Side-chain preferences of a nanobody directed at a bacterial auxin-binding protein

The target is a protein from a Gammaproteobacteria bacterium, annotated as an auxin-binding protein, and the sequence used may represent one domain of it. Its site is a surface of strands and adjoining loops, approached here by a nanobody of 118 residues. All structures and outcomes described are computed predictions, and none has been tested by experiment.

Target sequence: MFLMNPAAGDAAETSDGSTPVDSEQGLFKVSYRSSLEPIVINEMHEWVLHVSTPDGQAVDDASISIAGGMPAHNHGLPTNPQVTENLGNGSYRVEGLRFHMRGDWEIVIDISAGEQADRVRIAIRL

Starting nanobody: QVQLVETGGGLVQPGGSLKLSCAASGSISSFSYMGWYRQAPGKQRELVATMENGDPYISEDSVKGRFTISRDNAKNTVYLQMNSLKPEDTAVYYCNAIGRGGPGQEYWGQGTQVTVSS

This is the structural model for those sequences.
Amino acid sequence: MFLMNPAAGDAAETSDGSTPVDSEQGLFKVSYRSSLEPIVINEMHEWVLHVSTPDGQAVDDASISIAGGMPAHNHGLPTNPQVTENLGNGSYRVEGLRFHMRGDWEIVIDISAGEQADRVRIAIRL
Amino acid sequence: QVQLVETGGGLVQPGGSLKLSCAASGSISSFSYMGWYRQAPGKQRELVATMENGDPYISEDSVKGRFTISRDNAKNTVYLQMNSLKPEDTAVYYCNAIGRGGPGQEYWGQGTQVTVSS
């Protein structure tokens, strides 16, 4: 029996996005929270990204670009997602998310902060 | 500002054909994406076909070989040629476009009804 008691297990409904993903060179850790839980196909929505250093310090001066695609279909997002607000403490609002097809998506996030630049790939299965 | 106008919908018998048009109007000069979606009663809106960076894509095996998307870039107009229509193609068909600005530059038409019935 797990200590993952349902009373504490309301945390078991936390999306996979809450677990930070390491960037490819290891310069950043990125997590996200979607405004849609679960993500619904063809619904415009937003994410809040959280960007930190490997030792957990918030990265509050990042320049961030977002792209997406479906590797199996060589096809991109139908929209132009962008950071629209720096929320402070390493958090960034991304607007313009819409996934138009079921399948395996890859969201590519390029992060530049100071002289450092790196990339995170986030897998989304819809 | 930008308006999308769909034309070409209507009532057609099974096996028939329709050609839908979506013309953009207003001040925006170009889009990065234009596409067709459809929504049948009681169902979610689904992607039918897109034109992204000059590349056509047909989303469903059930419409591949029957539907063709094309674009007149000078007119910012996208066409959906629909052949061998089946009752299951009955839906409201919507045009969608994405401008090159920020994320708020998503545009939808009001839709055009396609009804396939004998």
């Amino acid at each position: 029996m797990f200590l993952m008691n349902p009373a504490a297990g309301d945390a078991a409904e936390t999306s996979d996005g809450s677990t930070p993903v390491d960037s490819e060179q290891g310069l950043f850790k990125v997590s996200y929270r979607s405004s849609l839980e679960p993500i619904v196909i063809n619904e415009m929505h937003e994410w809040v990204l959280h960007v930190s250093t490997p030792d957990g310090q918030a990265v509050d001066d990042a320049s961030i670009s977002i792209a997406g695609g479906m590797p199996a279909h060589n096809h991109g997002l139908p929209t132009n997602p962008q950071v629209t607000e720096n929320l402070g403490n390493g958090s960034y609002r991304v607007e313009g998310l819409r996934f138009h097809m079921r399948g395996d998506w890859e969201i590519v996030i390029d992060i530049s902060a100071g002289e450092q630049a790196d990339r995170v790939r986030i897998a989304i299965r819809l | 500002q930008v308006q999308l106008v769909e034309t070409g919908g209507g009532l057609v018998q099974p096996g028939g054909s329709l050609k839908l048009s979506c013309a953009a109007s207003g001040s925006i000069s170009s889009f990065s994406y234009m596409g067709w979606y459809r929504q049948a009663p009681g169902k979610q809106r689904e992607l039918v076909a897109t034109m992204e960076n000059g590349d056509p894509y047909i989303s469903e095996d059930s419409v591949k070989g029957r539907f063709t998307i094309s674009r007149d870039n000078a007119k910012n107009t996208v066409y959906l040629q629909m052949n061998s229509l089946k009752p299951e193609d009955t839906a409201v068909y919507y045009c969608n476009a994405i401008g090159r600005g920020g994320p708020g530059q998503e545009y939808w038409g009001q839709g055009t009804q396609v009804t396939v019935s004998s």

Residues are numbered sequentially along each chain, without an antibody numbering scheme. On the target, the strands supply His75, Gln82, Thr84, Glu95 and Gly96, while the loops supply Asn42, Met44, His73, Leu77, Pro78, Thr79, Arg98, His100, Met101 and Arg102. The starting nanobody meets this surface with its three binding loops, CDR1 to CDR3, and part of its framework. Each round mutates the best design so far, called the parent, and is judged against it.

The first round changes glutamate 52 to glutamine in CDR2. For binding to the target, this mutation is predicted to be beneficial. The glutamate only grazes target His75 and Gly76, whereas the glutamine forms a hydrogen bond to the backbone of target Leu77. Binder Gly99 also gains a backbone hydrogen bond to target Asn80. An amide can donate a hydrogen bond and carries no charge, which probably suits this stretch of backbone better than a carboxylate does. The variant becomes the parent.

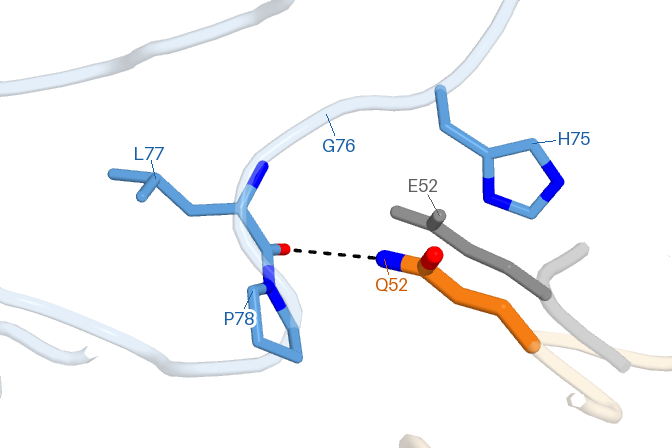
Glutamate 52 to glutamine beside target His75, Gly76, Leu77 and Pro78, with the old side chain in gray, the new in orange and target residues in blue. The close-ups each come from a single predicted structure, whose polar contacts are dashed; the text follows the consensus of the predictions, so the two can differ.

The second round combines tyrosine 33 to arginine, tyrosine 57 to phenylalanine, asparagine 96 to leucine and glutamate 106 to histidine. Of the two designs, the better predicted binder is the parent, by a wide margin. In the parent, Tyr33 of CDR1 rests on target Pro78 and His100, and Tyr57 of CDR2 lies against target His75 and Met101 while hydrogen bonding to His73. From CDR3, Asn96 hydrogen bonds to target Arg98 and Glu106 forms a salt bridge with it. The variant cannot be placed reliably on the target. Removing both of these partners of Arg98 is a plausible cause, but no single mutation can be blamed.

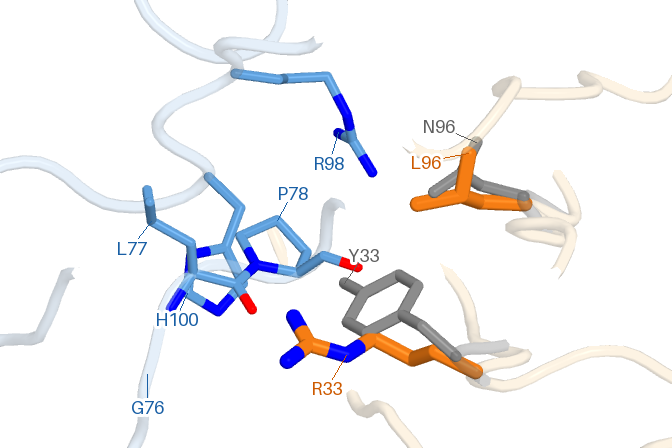
Tyrosine 33 to arginine and asparagine 96 to leucine, overlaid on the parent's pose near target Pro78, Arg98 and His100.

The third round alters CDR3 with glycine 102 to proline, proline 103 to serine, glycine 104 to proline and glutamate 106 to aspartate. With these mutations, predicted binding improves. Pro102 lightly touches target Gln82, Thr84, Glu95 and Gly96, where the glycine only brushed Gln82. Position 103 trades packing on Gln82, Thr84 and Glu95 for a hydrogen bond to Glu95. Pro104 settles against target Met44 and Gly96, which the glycine scarcely reached, and Asp106 preserves the salt bridge to target Arg98.

Elsewhere, binder Tyr37 and Gln44 gain hydrogen bonds to target Asn42 and Arg102 respectively, and binder Ile98 comes to lie against target Arg98. The hydrogen bonds from binder Tyr57 to His73 and Gly99 to Asn80 are lost. Replacing flexible glycines with prolines may hold the loop in a favorable shape, although the credit belongs to the set. All four mutations are carried forward.

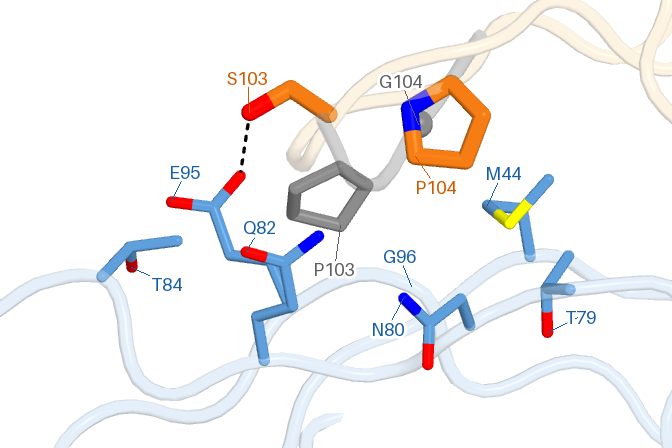
Proline 103 to serine and glycine 104 to proline near target Met44, Gln82, Thr84, Glu95 and Gly96.

The fourth round changes asparagine 96 to serine in CDR3. Relative to the parent, this makes the nanobody a much poorer predicted binder. The asparagine hydrogen bonds to target Arg98, and with serine no dependable pose emerges. Serine is also polar but shorter, so it may fail to reach the arginine. The parent is retained.

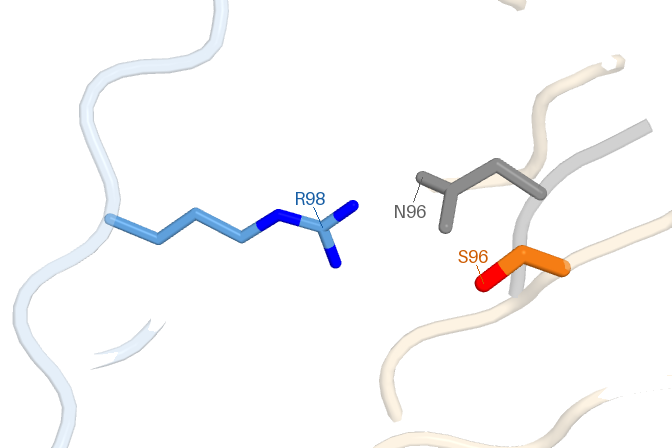
Asparagine 96 to serine beside target Arg98.

The fifth round takes threonine 50 to asparagine in CDR2. The prediction makes this a major setback. The threonine has only a glancing contact with target His100, yet the variant has no well-defined position on the target. So light a contact does not explain the result, and the threonine may matter more for the nanobody's own structure.

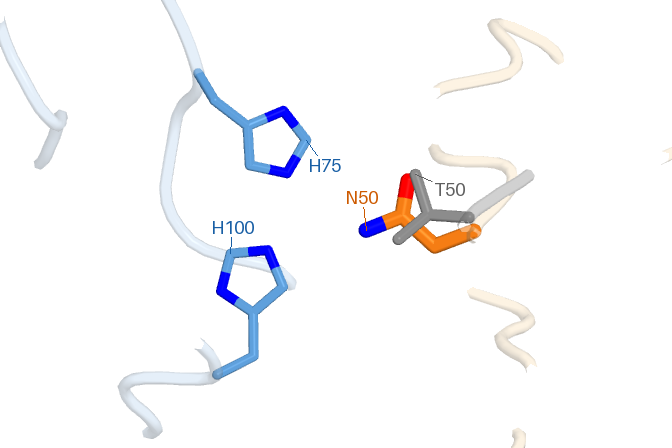
Threonine 50 to asparagine near target His75 and His100.

The sixth round changes proline 102 to methionine in CDR3. This variant is expected to bind the target far worse. The proline skims target Gln82, Thr84, Glu95 and Gly96, and with methionine the model cannot settle on a complex. Since those contacts are faint, the proline's value may lie in restraining the backbone, which a flexible methionine cannot do.

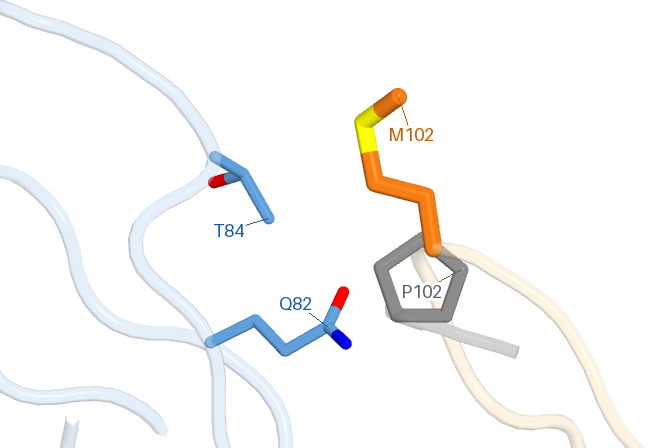
Proline 102 to methionine near target Gln82 and Thr84.

The seventh round changes proline 102 to threonine. For predicted binding, this mutation is detrimental, though less so than methionine. The threonine packs against target Gln82 but gives up the proline's other light contacts, and binder Trp108 loses its contact with target Asn42. A compact, branched residue may imitate some of proline's restraint without fully replacing it. Pro102 stays.

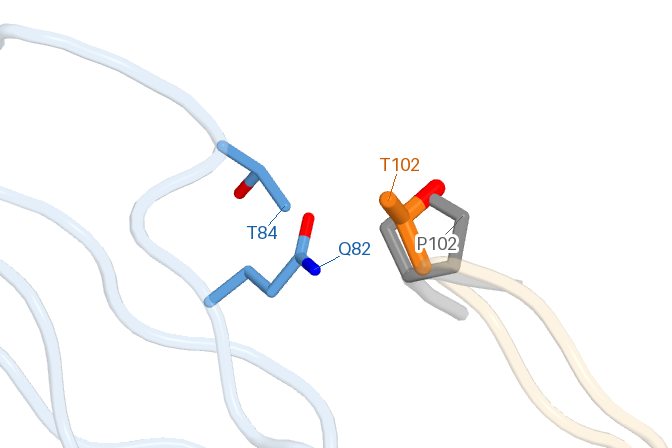
Proline 102 to threonine near target Gln82 and Thr84.

The eighth round combines serine 32 to threonine, tyrosine 33 to methionine, serine 59 to threonine and proline 102 to glutamate. Between parent and variant, the prediction strongly favors the parent. In CDR1, the faint contact of position 32 moves from target Pro78 to Asn80, and Met33 keeps Pro78 but exchanges His100 for Thr79. Position 59 in CDR2 has no persistent contact in either form, and Glu102 only grazes target Gln82 and Thr84. Binder Gln44, Ile98 and Pro104 lose their contacts with target Arg102, Arg98 and Met44 respectively. The interface appears to shift, but the cost cannot be divided among the mutations.

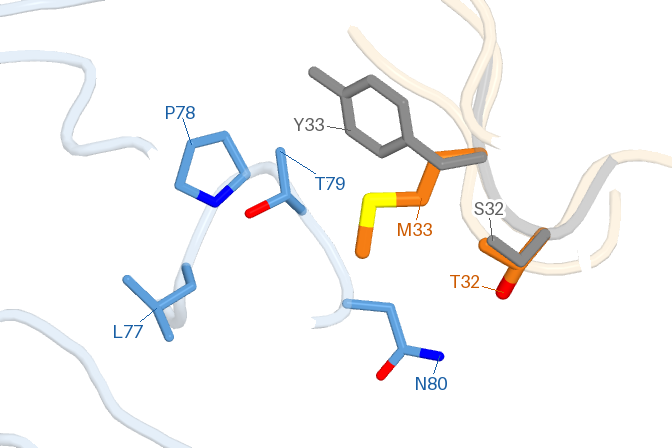
Tyrosine 33 to methionine and serine 32 to threonine near target Leu77, Pro78, Thr79 and Asn80, with the parent overlaid on the variant's pose.

The ninth round changes tyrosine 57 to leucine in CDR2. Here predicted binding suffers severely. The tyrosine lies against target His75, while the leucine variant finds no reliable pose. Leucine is hydrophobic but lacks a flat ring and a hydroxyl, which suggests that hydrophobicity alone is insufficient beside this histidine.

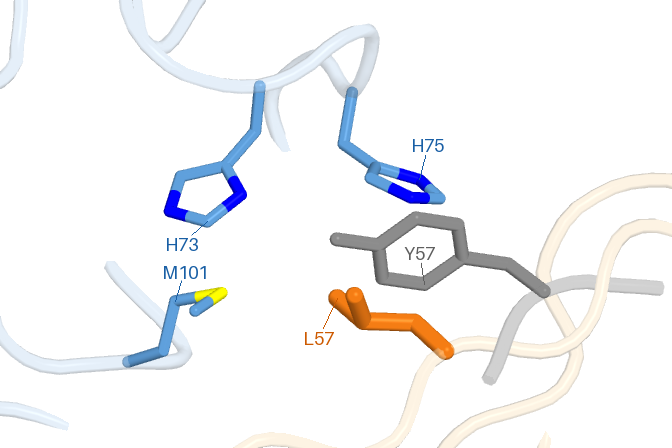
Tyrosine 57 to leucine near target His73, His75 and Met101.

The tenth round combines glutamine 52 to tryptophan, tyrosine 57 to phenylalanine, glutamine 105 to valine and aspartate 106 to tryptophan. Relative to the parent, these make a far poorer binder in the model. In the parent, Gln52 bonds to the backbone of target Leu77, Tyr57 rests on His75, Gln105 brushes Met44, and Asp106 packs on Met44 and pairs with Arg98. The variant cannot be positioned with confidence. Exchanging polar groups for bulky hydrophobic ones probably costs both space and pairing, though the individual effects are not separated.

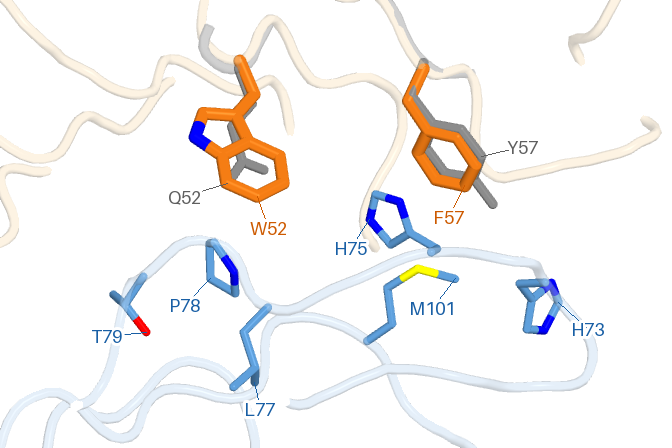
Glutamine 52 to tryptophan and tyrosine 57 to phenylalanine, overlaid on the parent's pose near target His73, His75, Leu77, Pro78, Thr79 and Met101.

The eleventh round makes glutamine 52 to tryptophan alone. By prediction, it is a large setback. The parent's hydrogen bond to the backbone of target Leu77 gives way to a complex with no trustworthy pose. The rigid indole is probably too bulky to take the place of a slender amide. This mutation could suffice to explain the previous round, although that does not clear the others made with it.

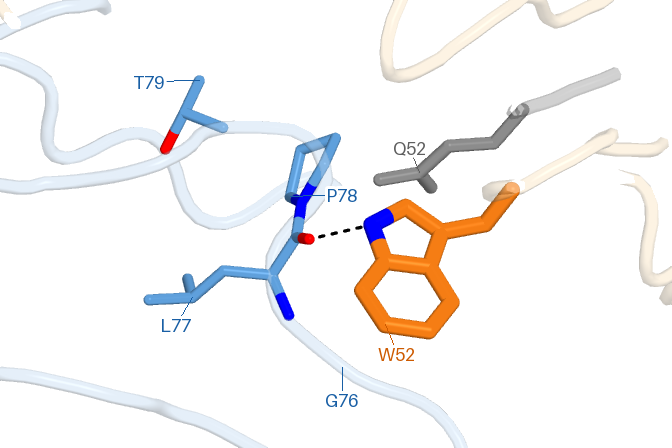
Glutamine 52 to tryptophan beside target Gly76, Leu77, Pro78 and Thr79.

The twelfth round changes tyrosine 57 to valine. The valine variant is computed to bind the target much worse. It still touches target His75, as the tyrosine does, while binder Trp108 loses contact with target Asn42. Taken with the leucine result, this suggests that merely reaching His75 is not enough, and that tyrosine's broad ring or its hydroxyl supplies something aliphatic residues lack.

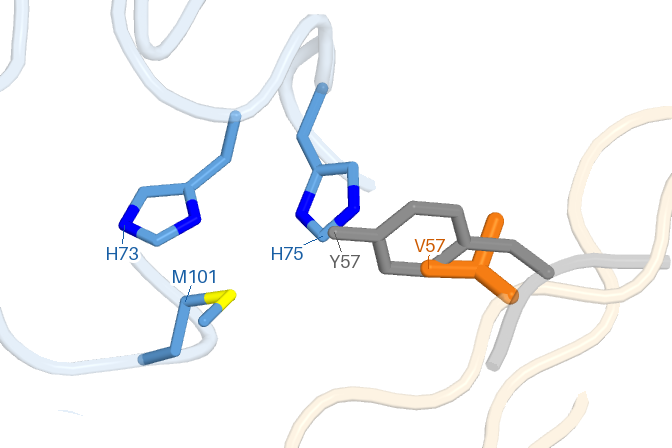
Tyrosine 57 to valine near target His73, His75 and Met101.

The thirteenth round changes isoleucine 98 to arginine in CDR3. For binding to the target, this is predicted to be strongly detrimental. The isoleucine nestles against target Pro78, Thr79 and Arg98, and its replacement leaves the pose unresolved. A long, positive side chain would disturb this compact packing and probably repel the target's own arginine.

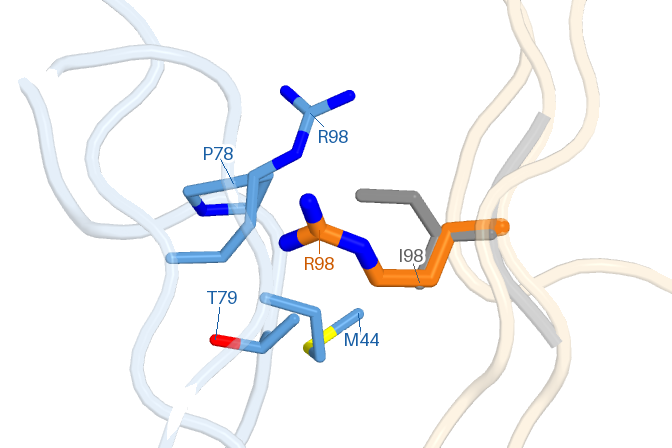
Isoleucine 98 to arginine, overlaid on the parent's pose near target Met44, Pro78, Thr79 and Arg98.

The fourteenth round takes serine 103 to isoleucine in CDR3. Of the two designs, the parent is by far the better predicted binder. The serine hydrogen bonds to target Glu95, whereas the variant yields no convincing complex. Isoleucine cannot make that side-chain bond. Because proline occupied this position in earlier parents, its branched bulk may matter as much as the missing hydroxyl.

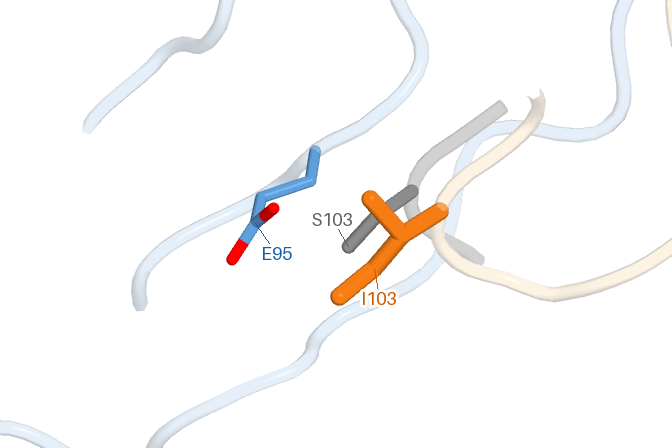
Serine 103 to isoleucine beside target Glu95.

The fifteenth round changes arginine 100 to proline in CDR3. With this mutation, predicted binding improves. Neither residue makes lasting contact with the target. Elsewhere, binder Tyr57 regains its packing on target Met101, while binder Tyr37 loses its hydrogen bond to target Asn42 and Trp108 its contact with the same residue. These shifts do not clearly explain the gain, which may come from further stiffening of CDR3. They also show that losing the Trp108 contact need not be costly. The variant becomes the parent.

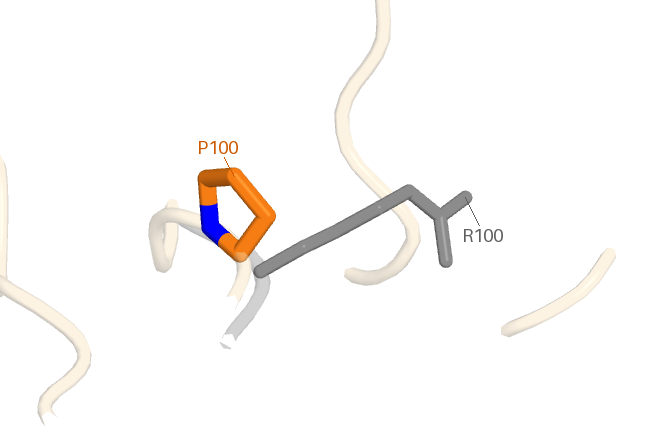
Arginine 100 to proline, with no target residue close enough to be drawn.

The sixteenth round changes serine 103 to aspartate. Relative to the parent, this gives a much poorer predicted binder. The serine's hydrogen bond to target Glu95 is again at stake, and the variant has no secure placement. Aspartate is small and polar, but it would face a like charge on Glu95, making repulsion a likely cause. Ser103 is retained.

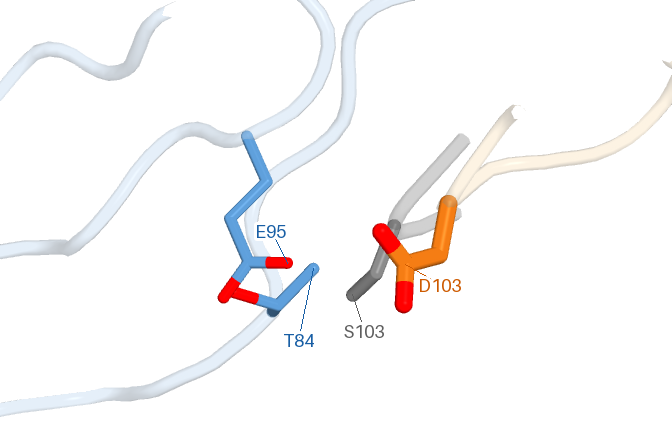
Serine 103 to aspartate near target Thr84 and Glu95.

The best design overall is that of the fifteenth round, which has a confidently modelled interface and is predicted to bind far better than the starting nanobody. It carries glutamate 52 to glutamine, arginine 100 to proline, glycine 102 to proline, proline 103 to serine, glycine 104 to proline and glutamate 106 to aspartate.

Final nanobody: QVQLVETGGGLVQPGGSLKLSCAASGSISSFSYMGWYRQAPGKQRELVATMQNGDPYISEDSVKGRFTISRDNAKNTVYLQMNSLKPEDTAVYYCNAIGPGPSPQDYWGQGTQVTVSS

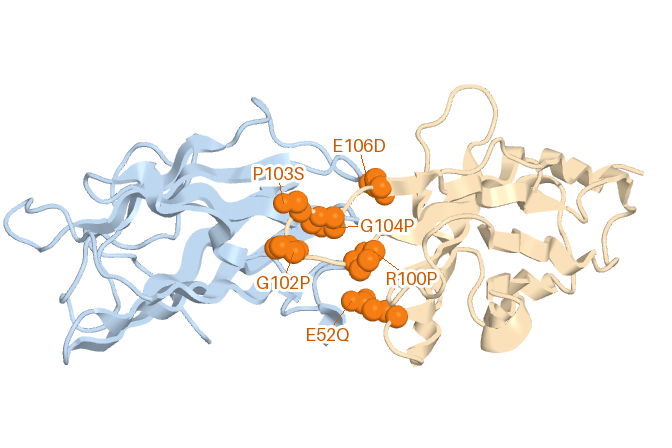
The whole final complex, with the target in pale blue, the binder in pale orange and side chains that differ from the start as orange spheres.

Against this target, the predictions favor a binder that surrounds target Arg98, with hydrogen bonds from Tyr37 and Asn96, a salt bridge from an acidic residue at 106, and packing from Ile98, which also covers target Pro78 and Thr79. They favor a neutral amide at 52 for the backbone of target Leu77, tyrosine at 57 against His75 and Met101, and a small hydroxyl at 103 for Glu95. Binder Tyr33 on Pro78 and His100, Leu47 on His100 and Met101, and Gln44 bonded to Arg102 complete the modelled interface, although none is tested alone. A proline-rich CDR3 is also preferred, with Pro100 away from the surface, Pro102 on target Gln82, and Pro104 on Met44 and Gly96.

The predictions disfavor like charges opposite target Arg98 or Glu95, bulky side chains at binder positions 52 and 103, aliphatic replacements for Tyr57, and shortening of Asn96. They also argue for keeping Thr50 and Pro102, where even a lightly contacting residue proves costly to replace.